Scientist: The target is the ENTH domain of human phosphatidylinositol-binding clathrin assembly protein. The site spans several helices and a neighboring loop, and the binder is an antibody Fv.

Target: QHSVTGSAVSKTVCKATTHEIMGPKKKHLDYLIQCTNEMNVNIPQLADSLFERTTNSSWVVVFKSLITTHHLMVYGNERFIQYLASRNTLFNLSNFLDKSGLQGYDMSTFIRRYSRYLNEKAVSYRQVAFDF

Starting design: VH: QITLKESGPTLVKPTQTLTLTCTVSGFSLTSYYVNWIRQPPGKALEWLGVINSSGRTNYNAAFMSRLTITKDNSKNQVVLTMNNMDPVDTATYYCARLLMEPPSIYLDYWGQGTLVTVSS VL: DIQMTQSPSSLSASVGDRVTITCKASQDYYMFLAWYQQKPGKAPKLLIYDTSKRYTGVPDRFSGSGYGTDFTFTISSLQPEDIATYFCQQLTPLLSTFGQGTKLEIK

In silico complex, binder last:
């Protein structure tokens, strides 16, 4: 319901996280990386767009949103992971389950573990970022 | 230490049923998936199927009509059963452990393999 | 079914040469891609996982890259002990497909 807000960032997030069983297209990932490097791009809004996609019932959409988030944590501007680390909770997917299709159950198990991995990655960044 | 070892007959006659056992050590079958793979002499690896930690299976479509994978978690055993063997099924059969640790999935440990010859 | 097409099927090169092997998937599941080395009479040995990450103990001369459906495996400076057959593999938790293999020989 927010897909046509006029925000190119939010639109690109939706395009990277479609129901198609295929990886996020490189062009969408590259665009989002560039967005994290732009001084005037709203990082919280970008992150919220990704979090919103993880509320989808489809394992495909959720998995691609985790992949996209992880990609930006690694290759995006440090402002992106700094924002994620500032939150108390990144993902709340410990009970995620989509049994649909051949792969749904096993991919749901992977998604639950992957979301935990990403939460822990953000916590590790926050701990290292403290001035020692 | 993590090991997998395939055991069973080395010679099978055409039309007979092959049963191979993969005995695992150093990890729990309730936490890891096990794959079966075969390799005809001089040829490519062929994936046969997988059994997940809860006992669900998926098979290569080319073999699914004659292939069953089961396990016994308490005995640390994964069992491959293949019906109606034919000389073209002559191959080395491997079991391998799937590591599923985000962001990664791969086959980290393989058994040494067992050669099964199908002939009269 | 996902098919993995590997090329070349065989390759002959000299010690010190850069060797490149390619693998093409019939469709992009955005799943995981691995490369294995197999010596005669032995089980395959994992070299590269997640397209580009070296498994523990694998020398730096082995590398991988790719995205989508097109993947590349490289040996930067061929060594005598690298004589083997190399396989790519695409996998998910419940699916796997191997390439046909590339037999590598030293001139």
């Amino acid at each position: 319901q927010h897909s046509v807000t006029g925000s190119a960032v939010s639109k690109t997030v939706c395009k990277a996280t479609t129901h198609e069983i295929m990886g996020p297209k490189k062009k969408h990932l590259d665009y989002l990386i560039q967005c994290t490097n732009e001084m005037n791009v709203n990082i919280p809004q970008l992150a919220d767009s990704l979090f919103e996609r993880t509320t989808n019932s489809s394992w495909v959409v959720v998995f691609k949103s985790l992949i996209t988030t992880h990609h930006l944590m690694v290759y995006g501007n440090e402002r992106f992971i700094q924002y994620l680390a500032s939150r108390n909770t990144l993902f709340n997917l410990s009970n995620f389950l989509d049994k649909s299709g051949l792969q749904g159950y096993d991919m749901s198990t992977f998604i639950r573990r992957y979301s935990r991995y990403l939460n822990e990655k953000a916590v590790s960044y926050r701990q290292v970022a403290f001035d020692f | 230490q993590i090991t997998l070892k395939e055991s069973g007959p080395t010679l099978v006659k055409p039309t007979q049923t092959l049963t191979l056992t993969c005995t695992v050590s150093g990890f729990s079958l309730t936490s890891y998936y096990v794959n079966w793979i075969r390799q005809p002499p001089g040829k490519a690896l062929e994936w046969l199927g997988v059994i997940n930690s809860s006992g669900r299976t998926n098979y290569n479509a080319a073999f699914m009509s004659r292939l069953t994978i089961t396990k016994d978690n308490s005995k640390n055993q994964v069992v491959l059963t293949m019906n109606n063997m034919d000389p073209v099924d002559t191959a080395t059969y491997y079991c391998a452990r799937l590591l599923m640790e985000p962001p990664s999935i791969y086959l980290d440990y393989w058994g040494q393999g067992t050669l099964v010859t199908v002939s009269s | 079914d996902i098919q993995m097409t590997q090329s070349p099927s065989s390759l002959s090169a000299s010690v010190g040469d850069r060797v490149t092997i390619t693998c093409k998937a019939s469709q992009d599941y955005y799943m995981f891609l691995a490369w294995y080395q197999q010596k005669p009479g032995k089980a395959p040995k994992l070299l590269i996982y997640d397209t580009s990450k070296r498994y523990t103990g694998v020398p730096d001369r082995f590398s991988g890259s790719g995205y989508g459906t097109d993947f590349t495996f490289t040996i930067s400076s061929l060594q005598p002990e690298d004589i083997a057959t190399y396989f790519c593999q695409q996998l998910t938790p419940l699916l796997s497909t191997f390439g046909q293999g590339t037999k590598l020989e030293i001139k």

How do the two meet?

Colleague: Every structure and outcome here comes from computation, with nothing measured in a lab. H: and L: mark the antibody's heavy and light chains, numbered sequentially rather than by an antibody scheme; unprefixed residues are the target's. CDR-H1 and CDR-H2 gather around Asp106, CDR-H3 lies against Phe110, Tyr114 and Tyr117, and CDR-L1 reaches the loop around Ile21.

Scientist: What does H:Ser54→Arg do in CDR-H2?

Colleague: It gives a slight predicted gain and becomes the incumbent, the best design so far. Serine has no stable contact, whereas arginine reaches Tyr105 and forms a salt bridge with Asp106. Its length and positive charge both plausibly help.

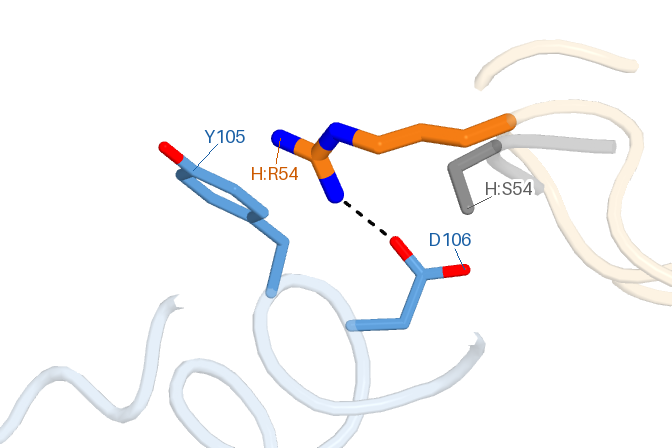
H:Ser54→Arg beside Tyr105 and Asp106, with the old binder overlaid on the new pose, the old side chain gray, the new one orange and target residues blue. Only one of the repeated predictions is pictured each time, with dashes for its possible hydrogen bonds; the text follows the consensus of the predictions, so the two can differ.

Scientist: What about H:Arg56→Gly, H:Ile105→Val and L:Phe32→Tyr together?

Colleague: This variant is predicted to improve binding, and all three swaps carry forward. In CDR-H2, arginine rests against Leu102, which glycine only grazes. In CDR-H3, valine keeps isoleucine's contact with Phe110. In CDR-L1, tyrosine brushes Phe63, Phe110 and Tyr114, where the incumbent's phenylalanine has no lasting contact. These contacts don't explain the gain, and this variant alone cannot credit any one swap.

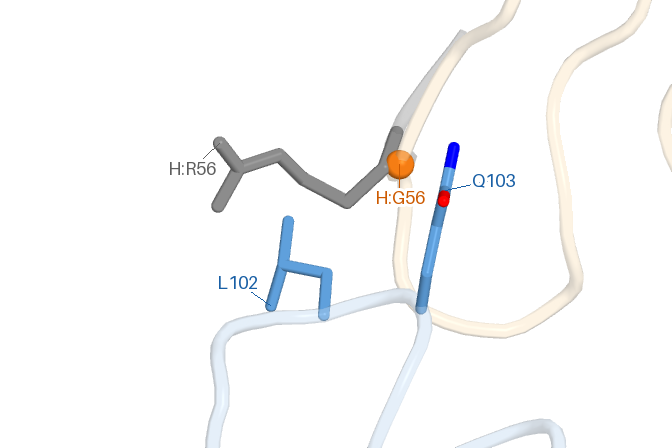
H:Arg56→Gly near Leu102 and Gln103.

Scientist: And L:Tyr29→Asp in CDR-L1?

Colleague: Predicted binding is essentially unchanged, so the incumbent stays. Tyrosine hydrogen-bonds to Glu20 and lies against it, Met22 and Lys25. Aspartate keeps Met22 and forms a salt bridge with Lys25, which may offset the loss of the ring.

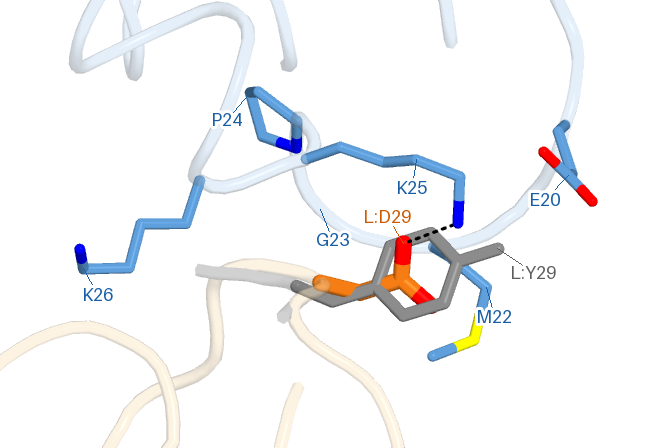
L:Tyr29→Asp beside Glu20, Met22 and Lys25.

Scientist: How does H:Pro103→Ile fare in CDR-H3?

Colleague: It is computed to be unfavorable. Proline sits against His70, Tyr114 and Tyr117. Isoleucine keeps the tyrosines but loses His70, and neighboring H:Pro102 loses its packing on Phe110, Arg113 and Tyr114. Proline restricts the backbone, so it probably shapes the loop for its neighbor too.

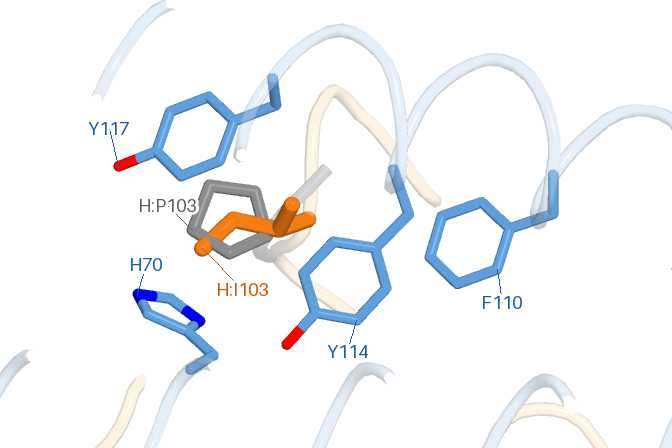
H:Pro103→Ile among His70, Phe110, Tyr114 and Tyr117.

Scientist: What happens with the reversal H:Gly56→Arg?

Colleague: That is a predicted loss. Arginine again rests on Leu102, which glycine hardly reaches, and nearby CDR-H2 hydrogen bonds return, but H:Tyr33 loses its bond to Asp106. This isolates glycine as preferable to arginine here, perhaps because the larger side chain disturbs the arrangement around Asp106.

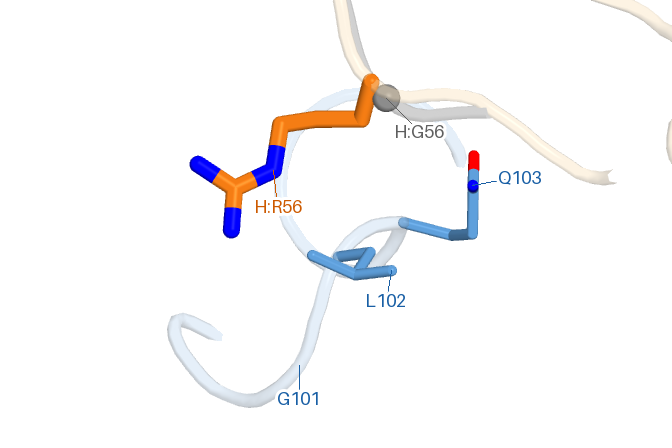
H:Gly56→Arg near Gly101, Leu102 and Gln103.

Scientist: Suppose H:Tyr33→Asn, H:Met100→Tyr and H:Pro102→Phe are combined?

Colleague: They are predicted to impair binding greatly. In CDR-H1, asparagine scarcely reaches Asp106, giving up tyrosine's hydrogen bond and packing. In CDR-H3, H:Tyr100 keeps Phe110 but lacks methionine's backbone hydrogen bond to Arg113, and H:Phe102 trades Arg113 for Tyr117. H:Pro103 also loses His70 and Tyr114. The added rings may fit poorly, though the swaps' effects can't be separated.

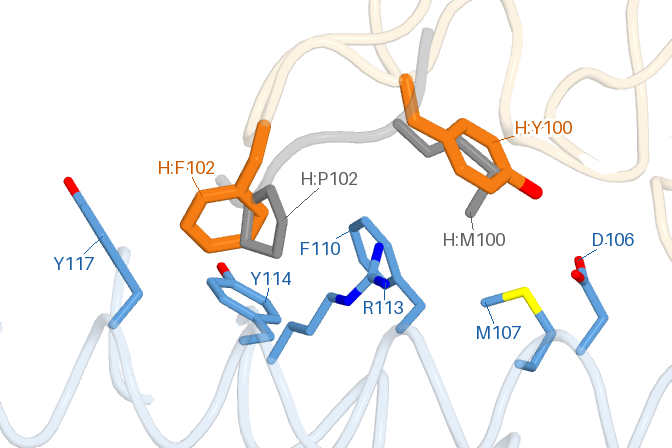
H:Pro102→Phe and H:Met100→Tyr beside Phe110, Arg113, Tyr114 and Tyr117.

Scientist: What of H:Arg54→Asn, H:Gly56→Arg and H:Val105→Ile?

Colleague: The combination is computed to be unfavorable. Asparagine hydrogen-bonds to Asp106 but gives up H:Arg54's packing along Leu102, Tyr105 and Asp106. H:Arg56 adds packing and a hydrogen bond to Leu102's backbone, while isoleucine meets Phe110 as valine does. Since H:Gly56→Arg is a predicted loss alone, it could account for this result despite the added hydrogen bonds.

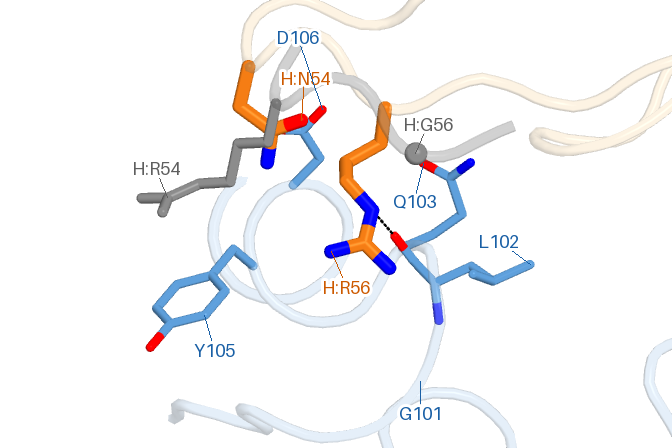
H:Arg54→Asn and H:Gly56→Arg near Leu102, Gln103, Tyr105 and Asp106.

Scientist: And H:Arg54→Met with H:Pro103→Thr?

Colleague: The pair brings a predicted loss. Methionine covers the same target residues as arginine, but threonine keeps only Tyr117, dropping proline's His70 and Tyr114. H:Met100 and H:Pro102 also lose contacts with Arg113. I suspect the missing proline, although removing a positive charge near Asp106 may matter too.

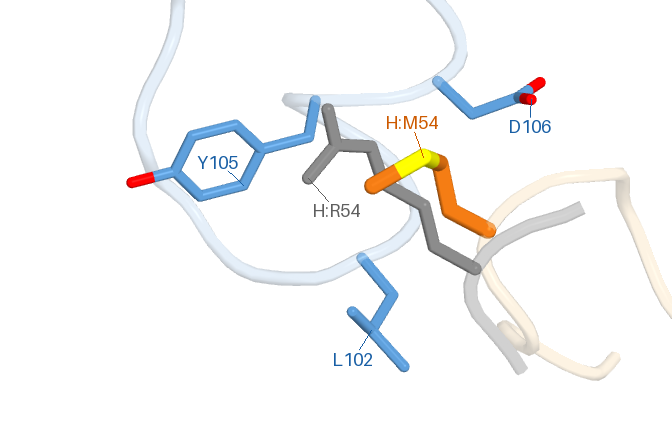
H:Arg54→Met beside Leu102, Tyr105 and Asp106.

Scientist: How about H:Asn52→Ser, L:Asp28→Tyr and L:Tyr32→Ile?

Colleague: That variant shows a large predicted loss. In CDR-H2, serine replaces packing on Asp106 with a hydrogen bond. In CDR-L1, L:Tyr28 reaches Leu29 and His71 but loses aspartate's hydrogen bonds to the backbone of Lys26 and Lys27. L:Ile32 loses tyrosine's light aromatic contacts. The binder's pose shifts and H:Tyr33 loses its bond to Asp106, so no single cause stands out.

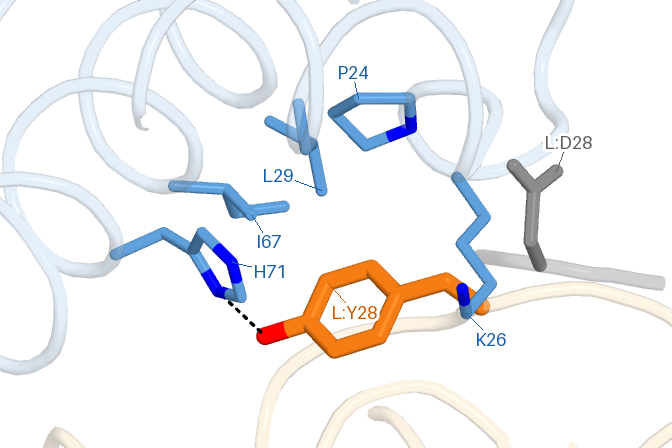
L:Asp28→Tyr near Lys26, Leu29 and His71, with the old binder overlaid on the new pose.

Scientist: What comes of H:Tyr33→Glu, H:Ser53→Thr and L:Leu95→Phe?

Colleague: They are computed to be about neutral and aren't kept. Glutamate replaces tyrosine's hydrogen bond and packing with a like charge beside Asp106. Threonine, however, packs against and hydrogen-bonds to that aspartate, which serine only skims. In CDR-L3, phenylalanine keeps leucine's Met22 contact but loses Ile21. Opposing effects may be cancelling.

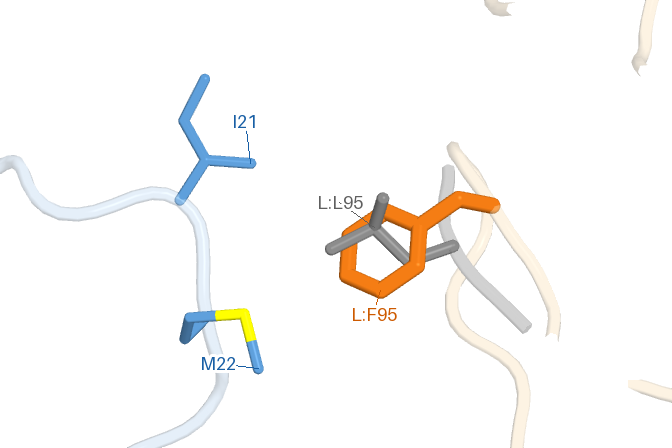
L:Leu95→Phe beside Ile21 and Met22.

Scientist: What does H:Pro102→Gln do alone?

Colleague: It is predicted to impair binding severely. Glutamine touches Phe110, Arg113 and Tyr114 just as proline does, so those contacts don't explain it. H:Met100 does lose its backbone hydrogen bond to Arg113. My inference is that proline's compact, rigid ring holds the loop in a shape that suits this aromatic surface.

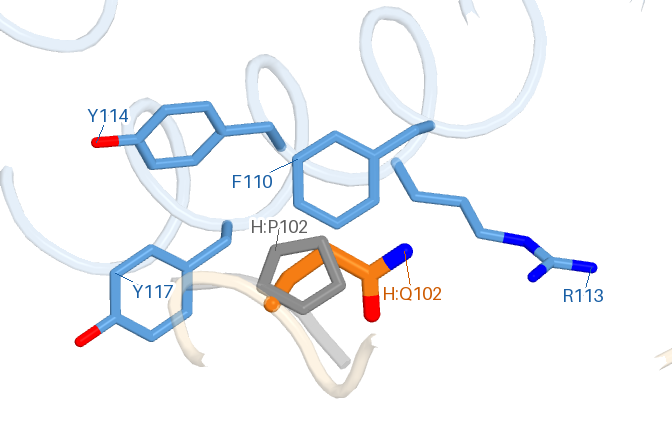
H:Pro102→Gln among Phe110, Arg113, Tyr114 and Tyr117.

Scientist: And H:Pro102→Ser with L:Tyr32→Val and L:Leu94→Asn?

Colleague: Together they are computed to be strongly unfavorable. Serine keeps proline's partners and adds hydrogen bonds to the backbone of Phe110 and Tyr114. Valine loses tyrosine's faint contacts. In CDR-L3, asparagine gives up leucine's packing on Trp59 and Gln103 for glancing contacts, and the pose shifts. The result fits a need for proline, though lost hydrophobic packing may contribute.

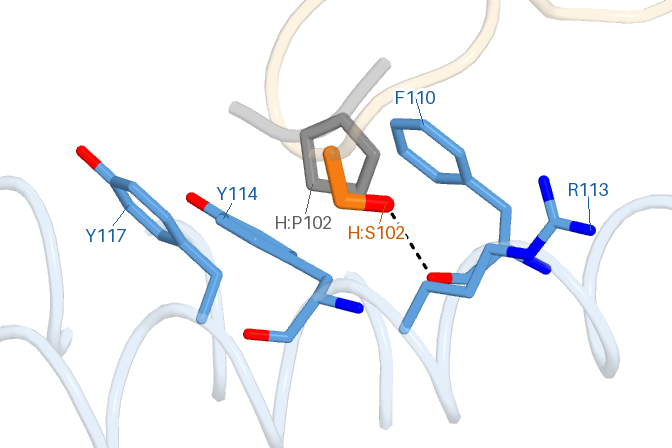
H:Pro102→Ser among Phe110, Arg113, Tyr114 and Tyr117.

Scientist: How do H:Gly56→Leu, H:Thr57→Tyr and H:Pro102→Trp fare?

Colleague: The predicted loss is large. In the incumbent, glycine grazes Leu102, threonine's backbone hydrogen-bonds to Gln103, and proline lies on Phe110, Arg113 and Tyr114. The variant can't be placed reliably on the target, so its contacts are unknown. Removing the proline could be enough to explain the outcome.

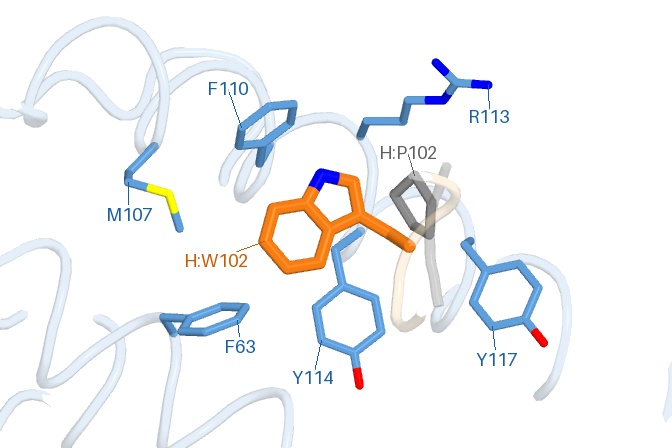
H:Pro102→Trp with target residues including Phe63, Phe110 and Tyr114.

Scientist: What about H:Asn52→Leu and H:Ser53→Gly in CDR-H2?

Colleague: They are predicted to improve binding, and this variant becomes the incumbent. Leucine keeps asparagine's packing on Asp106 and extends to Gln103. Glycine's backbone hydrogen-bonds to Asp106, which serine only brushes, and H:Arg54 gains a backbone bond to it too. Glycine's flexibility may let the loop turn its amides toward the carboxylate while leucine fills the adjacent space, but neither swap is tested alone.

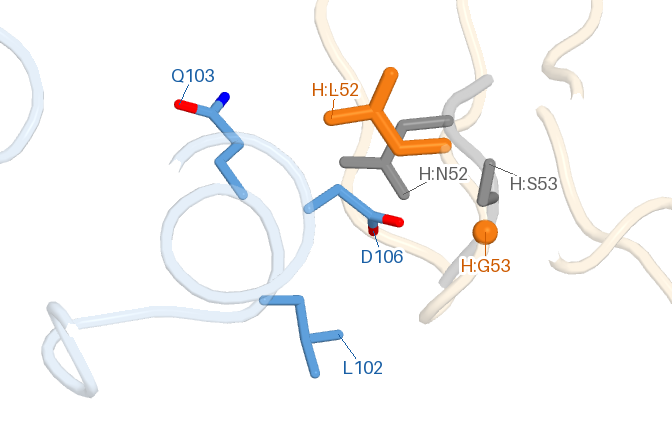
H:Asn52→Leu and H:Ser53→Gly near Leu102, Gln103 and Asp106.

Scientist: And L:Asp28→Trp in CDR-L1?

Colleague: There is little predicted change, and the incumbent stands. Both residues lie against Lys26 and hydrogen-bond to it backbone to backbone, which needs no particular side chain. Tryptophan adds packing on Lys27, perhaps balanced by CDR-H3 contacts lost at Arg113 and Tyr114.

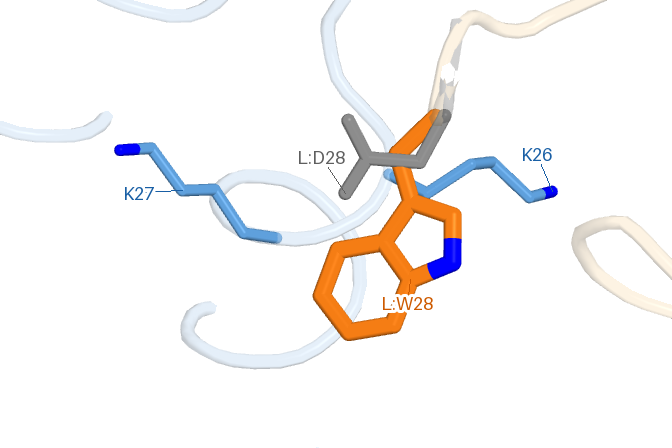
L:Asp28→Trp beside Lys26 and Lys27.

Scientist: Which design comes out best overall?

Colleague: The one carrying H:Asn52→Leu, H:Ser53→Gly, H:Ser54→Arg, H:Arg56→Gly, H:Ile105→Val and L:Phe32→Tyr. It shows a large predicted gain over the start, with a confidently modelled interface.

Final design: VH: QITLKESGPTLVKPTQTLTLTCTVSGFSLTSYYVNWIRQPPGKALEWLGVILGRGGTNYNAAFMSRLTITKDNSKNQVVLTMNNMDPVDTATYYCARLLMEPPSVYLDYWGQGTLVTVSS VL: DIQMTQSPSSLSASVGDRVTITCKASQDYYMYLAWYQQKPGKAPKLLIYDTSKRYTGVPDRFSGSGYGTDFTFTISSLQPEDIATYFCQQLTPLLSTFGQGTKLEIK

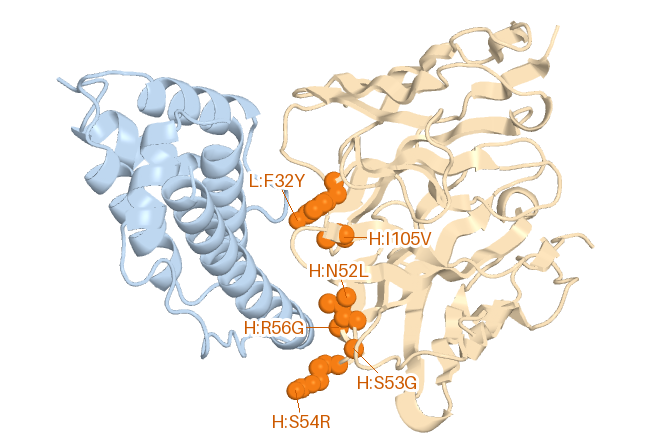
The whole final complex, with the target pale blue, the binder pale orange and side chains that differ from the start as orange spheres.

Scientist: So what does this target want from a binder?

Colleague: The predictions favor compact, rigid side chains against Phe110, Tyr114 and Tyr117, supplied by H:Pro102 and H:Pro103, with hydrophobic H:Met100 and H:Val105 alongside. Around Asp106, they favor hydrogen bonds from H:Tyr33 and the backbone of H:Gly53 and H:Arg54, together with packing from H:Leu52 and that long arginine. In the light chain, L:Tyr29 and L:Tyr30 cover the target's loop and L:Leu94 meets Trp59, while L:Asp28 and L:Tyr29 each tolerate at least one quite different side chain.

The predictions argue against replacing either CDR-H3 proline, especially H:Pro102, and against putting arginine in place of H:Gly56. They also caution against adding bulk or hydrogen bonds at the expense of the contacts that neighboring residues already make.